# A nanobody against the loop surface of a bacterial NUDIX hydrolase

The site on this bacterial NUDIX family hydrolase posed an awkward chemical problem. It consisted largely of loops, in which proline and glycine lay among charged residues. A binder had to gain nonpolar contact from rings, backbone and the stems of polar side chains, while compensating any charge that it took out of water.

The target sequence was: MAQKISVTVDSVVFCKANNQFKVLLIQRKNEPFKDEWALPGGFVNEGENLETAAKRELLEETGVEVKSMQQVQAFGEPGRDPRGHTISIAFLSRIFCEEHLKPSDDAKDAQWFAIEKLHSMKLAFDHDEIINVAQQFL

The starting nanobody was: EVQLVESGGGLVQPGGSLTLSCAASGFIFDDFWMAWYRQAPGKKRELVAGVLDPRYKYYMDSVKGRFTISRDNAKNSVYLQMNSLRAEDTAVYYCAAQKIGTDDYLYWGQGTLVTVSS

Structure prediction before any mutation:
Amino acid sequence: MAQKISVTVDSVVFCKANNQFKVLLIQRKNEPFKDEWALPGGFVNEGENLETAAKRELLEETGVEVKSMQQVQAFGEPGRDPRGHTISIAFLSRIFCEEHLKPSDDAKDAQWFAIEKLHSMKLAFDHDEIINVAQQFL
Amino acid sequence: EVQLVESGGGLVQPGGSLTLSCAASGFIFDDFWMAWYRQAPGKKRELVAGVLDPRYKYYMDSVKGRFTISRDNAKNSVYLQMNSLRAEDTAVYYCAAQKIGTDDYLYWGQGTLVTVSS
């Protein structure tokens, strides 16, 4: 039986202001998890490198452009995505908090959230776990 | 034209069972994630169950062990077997479809009403 596994990327973009780290989240436009907060990200296009996909989705959904991103970890627990078996490759970048945000494409909104506030929020998919792992690289 | 047509809704006693069916046309069925959503009066529509590969199925917590999703690719159909029904399962149930590997808009059926009442 042939595999039906999809690959996505998610970008954990941090900034630091007033000795606090913030993370960039988007508000999802479509199901699943419509209107919930999530990391910028999406499916890898056929023939597309992983870092290229992460930068593309970040730019499309938030208006943020970065030159490079650090690959952090793969997240592949079956069931993390209700649409089927999806493996996400998480990427990390650090930028200035003053960056102009332009939510578009698959996002209704884009905002910076203090990391301490995340414990009181419900994030889409397994993105809370992704952020916790990426945080250890700060 | 994409069409999703639900059937099988109705009135049932608490503890009873219903099977919902969704017949799909207008797309290559095998390439689509199929799902059931429901919406109770005054509430947001919520994902109940989803399936792409029969070896992997998704269920919301409150229906695990009671509901079973299945698909028959030869018939372009998806089913929801609902057992041990409760009053809180009362809702309009919608069939939904999304092409795999995309975040495109879901295609939606018109819905079928399930009422669980004494």

All structures and effects on binding described here were predicted by computation, and none was measured. Residues are numbered sequentially along each chain, without an antibody numbering scheme. Each variant was compared with its parent, the best design up to that point.

In the starting model, the binder's Trp33, Leu47 and Tyr58 gathered around target Pro82. Binder Tyr37 and Leu106 rested against target Glu31, and binder Asp103 formed salt bridges with target Arg28 and Arg83.

## CDR2 and CDR3 around the target's Pro78 to His85 loop

Tyr56Asn, in CDR2, was predicted to be damaging. The tyrosine had lain against target Pro78, whereas the asparagine variant could not be placed reliably on the target. A short polar amide probably made a poor substitute for the broad face of a ring.

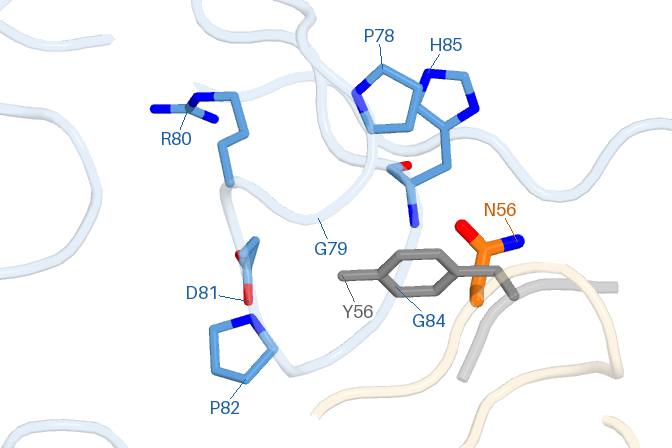
Tyr56Asn is shown near target Pro78, Pro82 and His85, with the old side chain gray, the new one orange and target residues blue. These views use one predicted model apiece and draw its polar contacts as dashes; the text counts only contacts that most of the models share.

Tyr56Ser also gave a predicted loss. It removed the ring that had met target Pro78, and no dependable binding geometry emerged, again suggesting that a small polar residue supplied too little surface here.

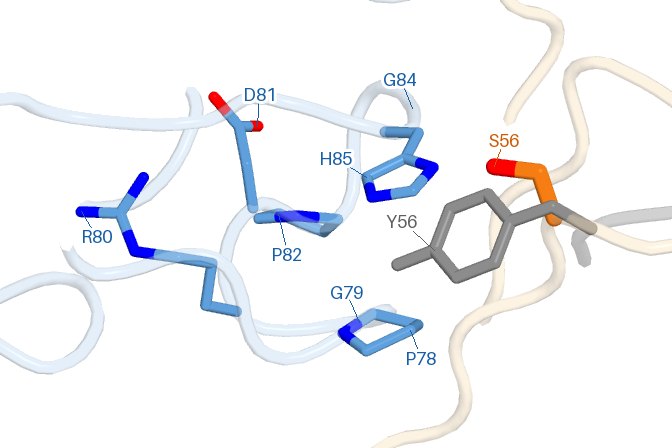
Tyr56Ser is shown beside target Pro78, Pro82, Gly84 and His85.

With Gln98Lys, in CDR3, the modelled interaction became much weaker. The glutamine had only grazed target Glu31, Pro32 and Arg83. A longer, positive side chain may have been hard to accommodate near Arg83, although the variant's placement was too uncertain to show this. The starting design remained the parent.

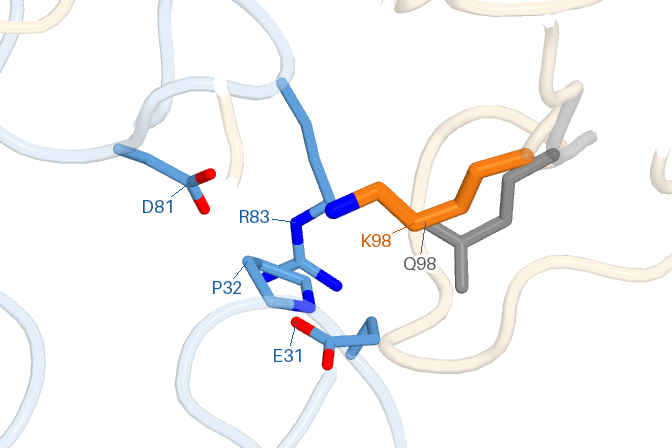
Gln98Lys is laid onto the earlier design's pose, with target Glu31, Pro32, Asp81 and Arg83.

Lys57Ile, in CDR2, was predicted to be advantageous and was carried forward. Neither residue kept a consistent contact with the target, so the contacts did not explain the gain. Isoleucine favors extended backbone conformations and might have steadied this part of the nanobody.

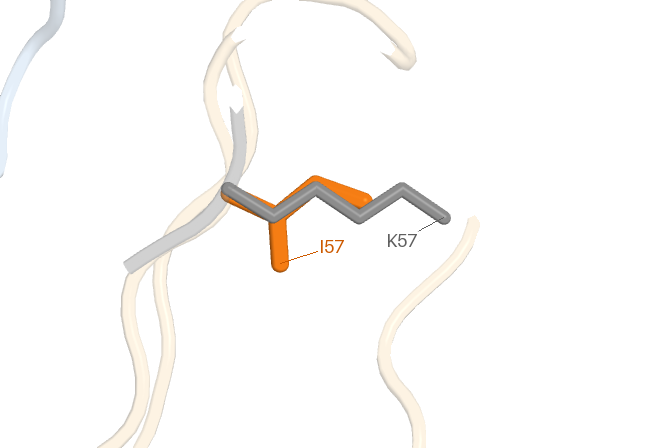
Lys57Ile is shown with no target residue close enough to be drawn.

Tyr56Phe brought a predicted gain and entered the parent. In the Ile57 background, the tyrosine had rested on target Gly84 and His85 and hydrogen-bonded to the histidine. Phenylalanine gave up that bond but lay against Gly79 and Arg83 as well as Gly84 and His85, while binder Tyr105 lost contact with target Asn30. Glycine leaves its backbone accessible to a flat ring, and removing the hydroxyl may have let the ring settle better on the loop.

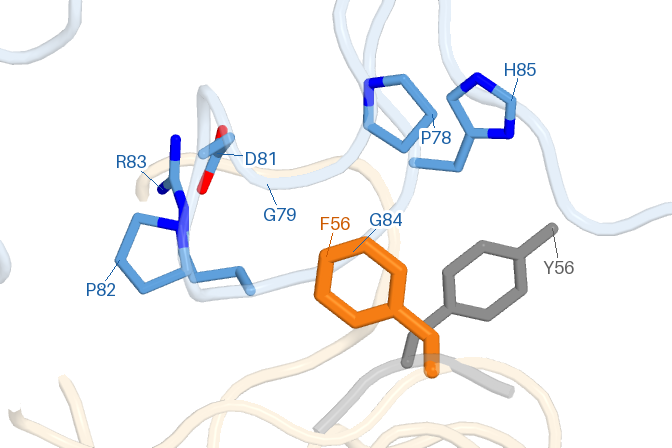
Tyr56Phe is shown with target Gly79, Arg83, Gly84 and His85.

## CDR2 between the target's N-terminus and Pro82

The Leu52Val variant was expected to be a stronger binder and became the parent. Both side chains only brushed target Lys4, Arg83 and Gly84. Elsewhere, backbone hydrogen bonds from binder Thr102 to target Arg83 and from binder Asp103 to target Asn30 disappeared. These changes did not account for the gain, but the smaller valine may have given CDR2 room to seat itself.

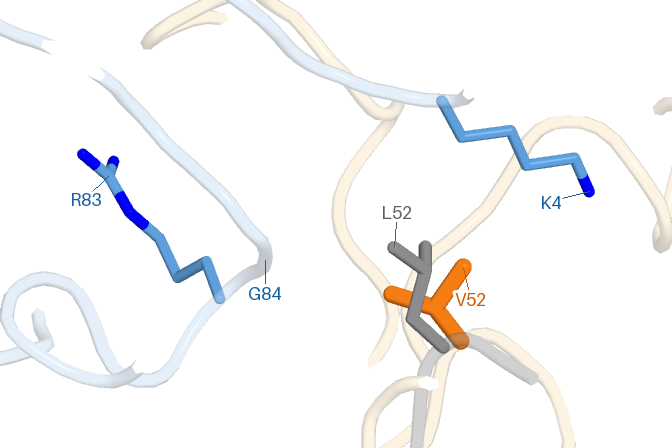
Leu52Val is shown near target Lys4, Arg83 and Gly84.

Arg55Asn produced a large predicted loss. The arginine had lain along target Met1 and hydrogen-bonded to the backbone of Ala2. Asparagine made no lasting contact, and binder Phe56 lost its packing against target Pro82. Although an amide can donate hydrogen bonds, this one was probably too short to reach the target's N-terminus.

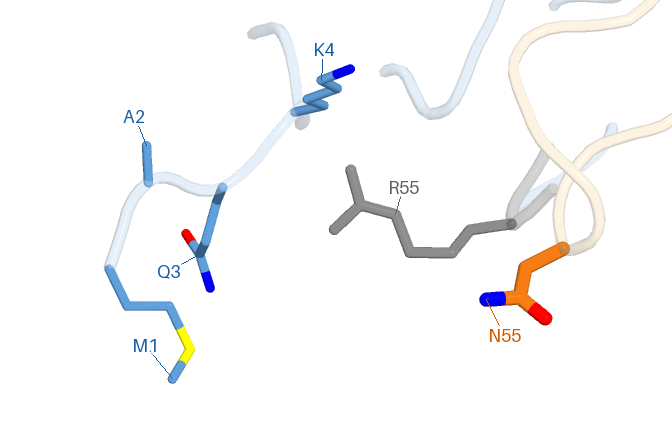
Arg55Asn is shown with target Met1, Ala2, Gln3 and Lys4.

Tyr58Phe was predicted to be tolerated, with little change either way, and the parent kept its tyrosine. Both rings sat against target Pro82, which suggested that the aromatic face supplied the useful contact and the hydroxyl added little.

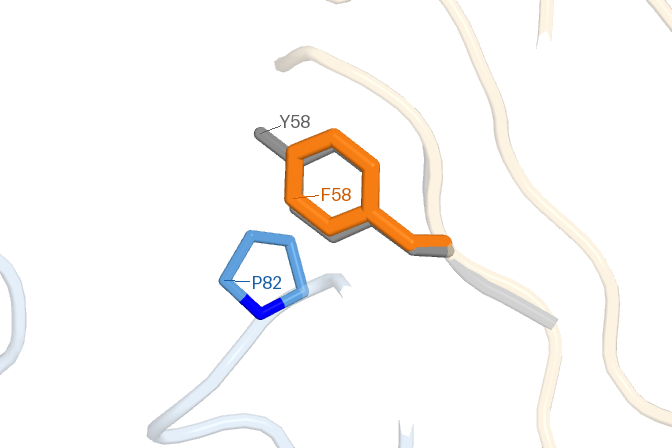
Tyr58Phe is shown beside target Pro82.

Arg55Asp was predicted to be severely damaging. The contacts with target Met1 and Ala2 vanished, binder Phe56 exchanged target Pro82 for Pro78, and binder Asp103 came near the like-charged target Asp106. Since neutral asparagine had also fared badly, the loss of arginine's reach and guanidinium group was a likelier common cause than the new negative charge.

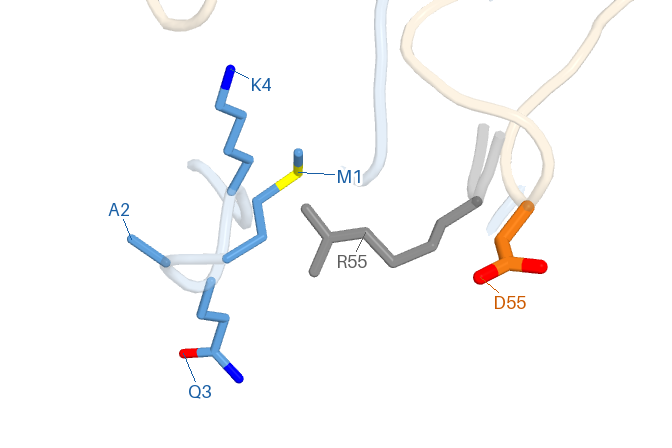
Arg55Asp is shown with target Met1 through Lys4.

Phe56Tyr, which restored the hydroxyl in the Val52 background, weakened the modelled interaction. Phenylalanine had covered target Pro82, Gly84 and His85. Tyrosine retained Gly84 and His85 and hydrogen-bonded to the backbone of Gly79, Asp81 and Gly84, but no longer lay against Pro82. The new bonds may not have repaid the lost packing and the cost of stripping water from the hydroxyl.

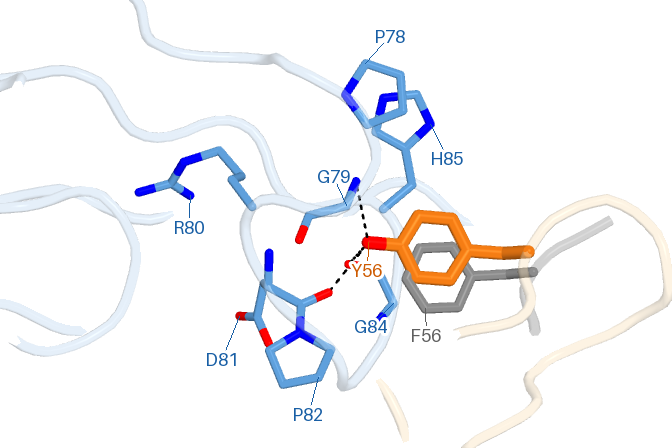
Phe56Tyr is shown with target Gly79, Asp81, Pro82, Gly84 and His85.

A large predicted loss followed Val52Ile. Where valine had made only glancing contact, isoleucine pressed against target Gly84, and binder Arg55 lost its hydrogen bond to target Ala2. One extra methylene group was apparently enough to disturb the neighboring part of CDR2.

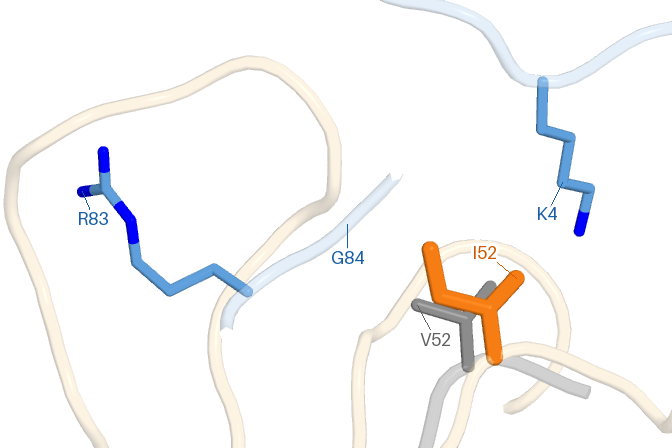
Val52Ile is shown beside target Lys4, Arg83 and Gly84.

The Phe56Trp variant was expected to be a weaker binder. The indole kept contact with target Gly84 and His85 and reached Gly79, but gave up Pro82. Aromatic character alone thus seemed insufficient, and the plain phenyl ring probably matched the loop more closely. The parent stayed unchanged.

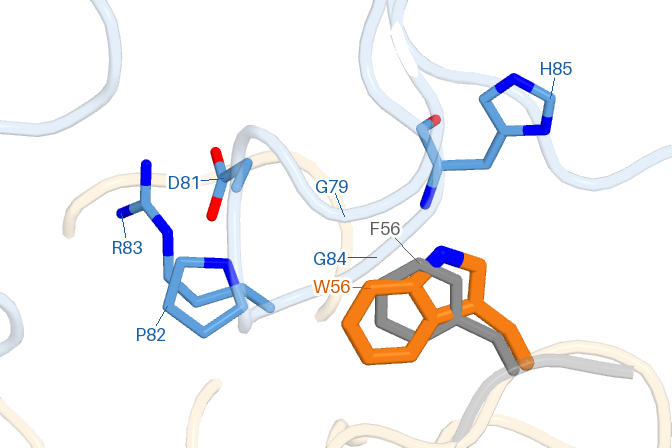
Phe56Trp is shown with target Gly79, Pro82, Gly84 and His85.

## CDR3 at target Phe43 and Arg83

Asp103Tyr made the modelled interaction far weaker. In the parent, the aspartate lay against target Phe43 and formed a salt bridge with Arg83. The tyrosine variant had no well-defined position on the target. Loss of the charge pair was a plausible cause, although this mutation could not separate it from the effect of added bulk.

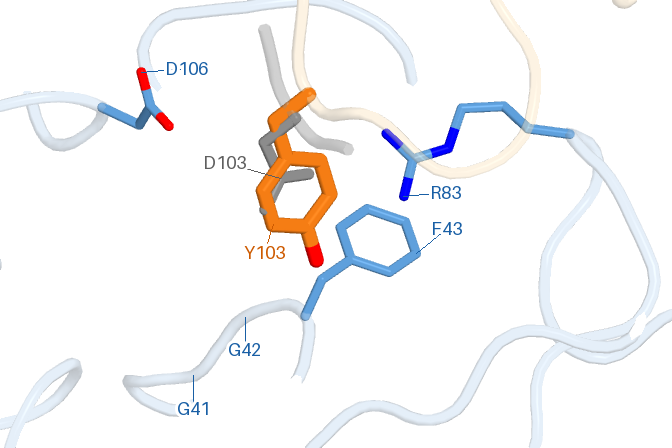
Asp103Tyr is shown near target Phe43, Arg83 and Asp106.

## CDR1 and CDR2 near target Lys4 and Gly84

Val52Glu was predicted to be strongly damaging. Glutamate packed against target Lys4, which valine had merely skimmed, but formed no salt bridge with it. Binder Arg55 lost its bond to target Ala2, and binder Phe56 parted from target Pro82. A nearby opposite charge apparently could not compensate for putting a longer, charged side chain in this space.

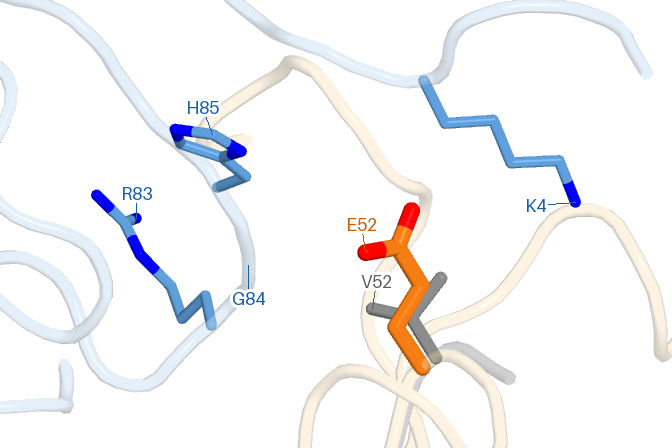
Val52Glu is shown with target Lys4, Arg83, Gly84 and His85.

For Phe56Ser, the predicted loss was large. Serine scarcely reached target Gly84 and His85 and left Pro82 altogether, and the bond from binder Arg55 to target Ala2 was also lost. A salt bridge appeared between binder Lys44 and target Asp35 without rescuing the variant. As with the earlier small residues at this position, the missing ring was the likely cause.

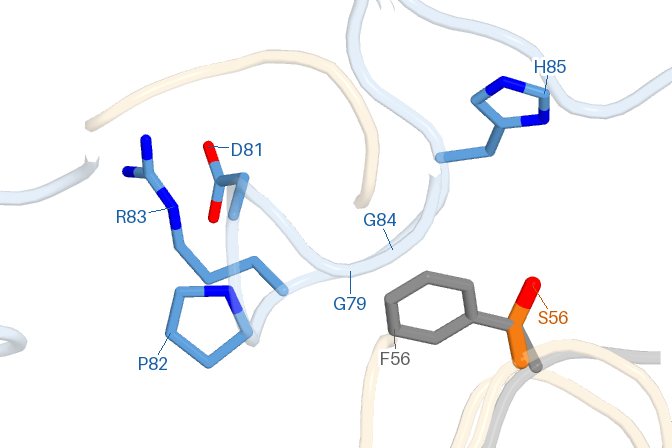
Phe56Ser is shown beside target Pro82, Gly84 and His85.

Asp30Glu, in CDR1, left the modelled interaction essentially unchanged and was not carried forward. Either acid made only marginal contact with target Lys4, consistent with a peripheral position that had room for a longer chain.

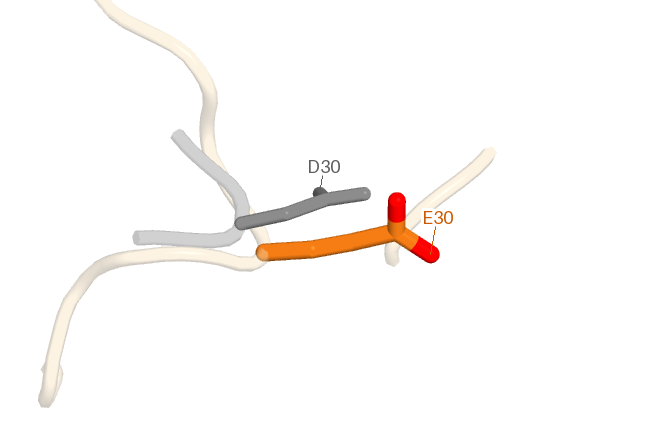
Asp30Glu is shown with no target residue near enough to be drawn.

The Val52Tyr variant was expected to be a much weaker binder. Valine's light contacts with target Lys4, Arg83 and Gly84 gave way to a complex that could not be modelled with confidence. Crowding was a reasonable inference, since leucine, isoleucine, glutamate and tyrosine are all larger than valine and all fared worse.

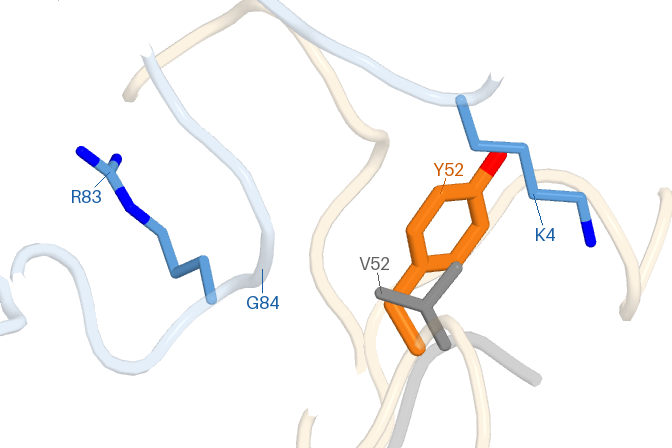
Val52Tyr is shown near target Lys4, Arg83 and Gly84.

## The assembled interface

The best design of the series carried Leu52Val + Tyr56Phe + Lys57Ile. It was expected to be a much stronger binder than the starting nanobody, and its interface was modelled with confidence.

Its sequence was: EVQLVESGGGLVQPGGSLTLSCAASGFIFDDFWMAWYRQAPGKKRELVAGVVDPRFIYYMDSVKGRFTISRDNAKNSVYLQMNSLRAEDTAVYYCAAQKIGTDDYLYWGQGTLVTVSS

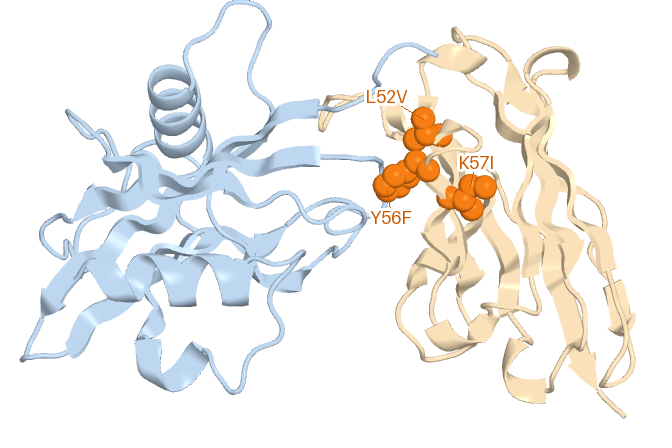
The whole final complex is shown with the target pale blue, the binder pale orange and the side chains that differ from the start as orange spheres.

In this model, binder Trp33, Leu47, Phe56 and Tyr58 surrounded target Pro82, with Trp33 also bonding to its backbone and resting on Arg83. Binder Tyr37, Leu106 and Trp108 enclosed target Glu31, which formed a salt bridge with binder Arg45, although that arginine also lay near the positive target Lys34. Binder Asp53 and Arg55 met target Met1. Many of these positions were never varied, so their roles rested on the structure alone.

The predictions favored a binder that covered the target's Pro82 loop with aromatic rings and held polar contacts on either side. On the binder, this meant phenylalanine at 56, tyrosine or phenylalanine at 58, a long arginine at 55 to reach the target's N-terminal backbone, and aspartate at 103 to pair with target Arg83. They also favored a compact valine at 52 and isoleucine over lysine at 57, while either acid served at 30. They argued against larger residues at 52, short polar residues at 55 or 56, a hydroxylated or enlarged ring at 56, lysine at 98 and tyrosine at 103.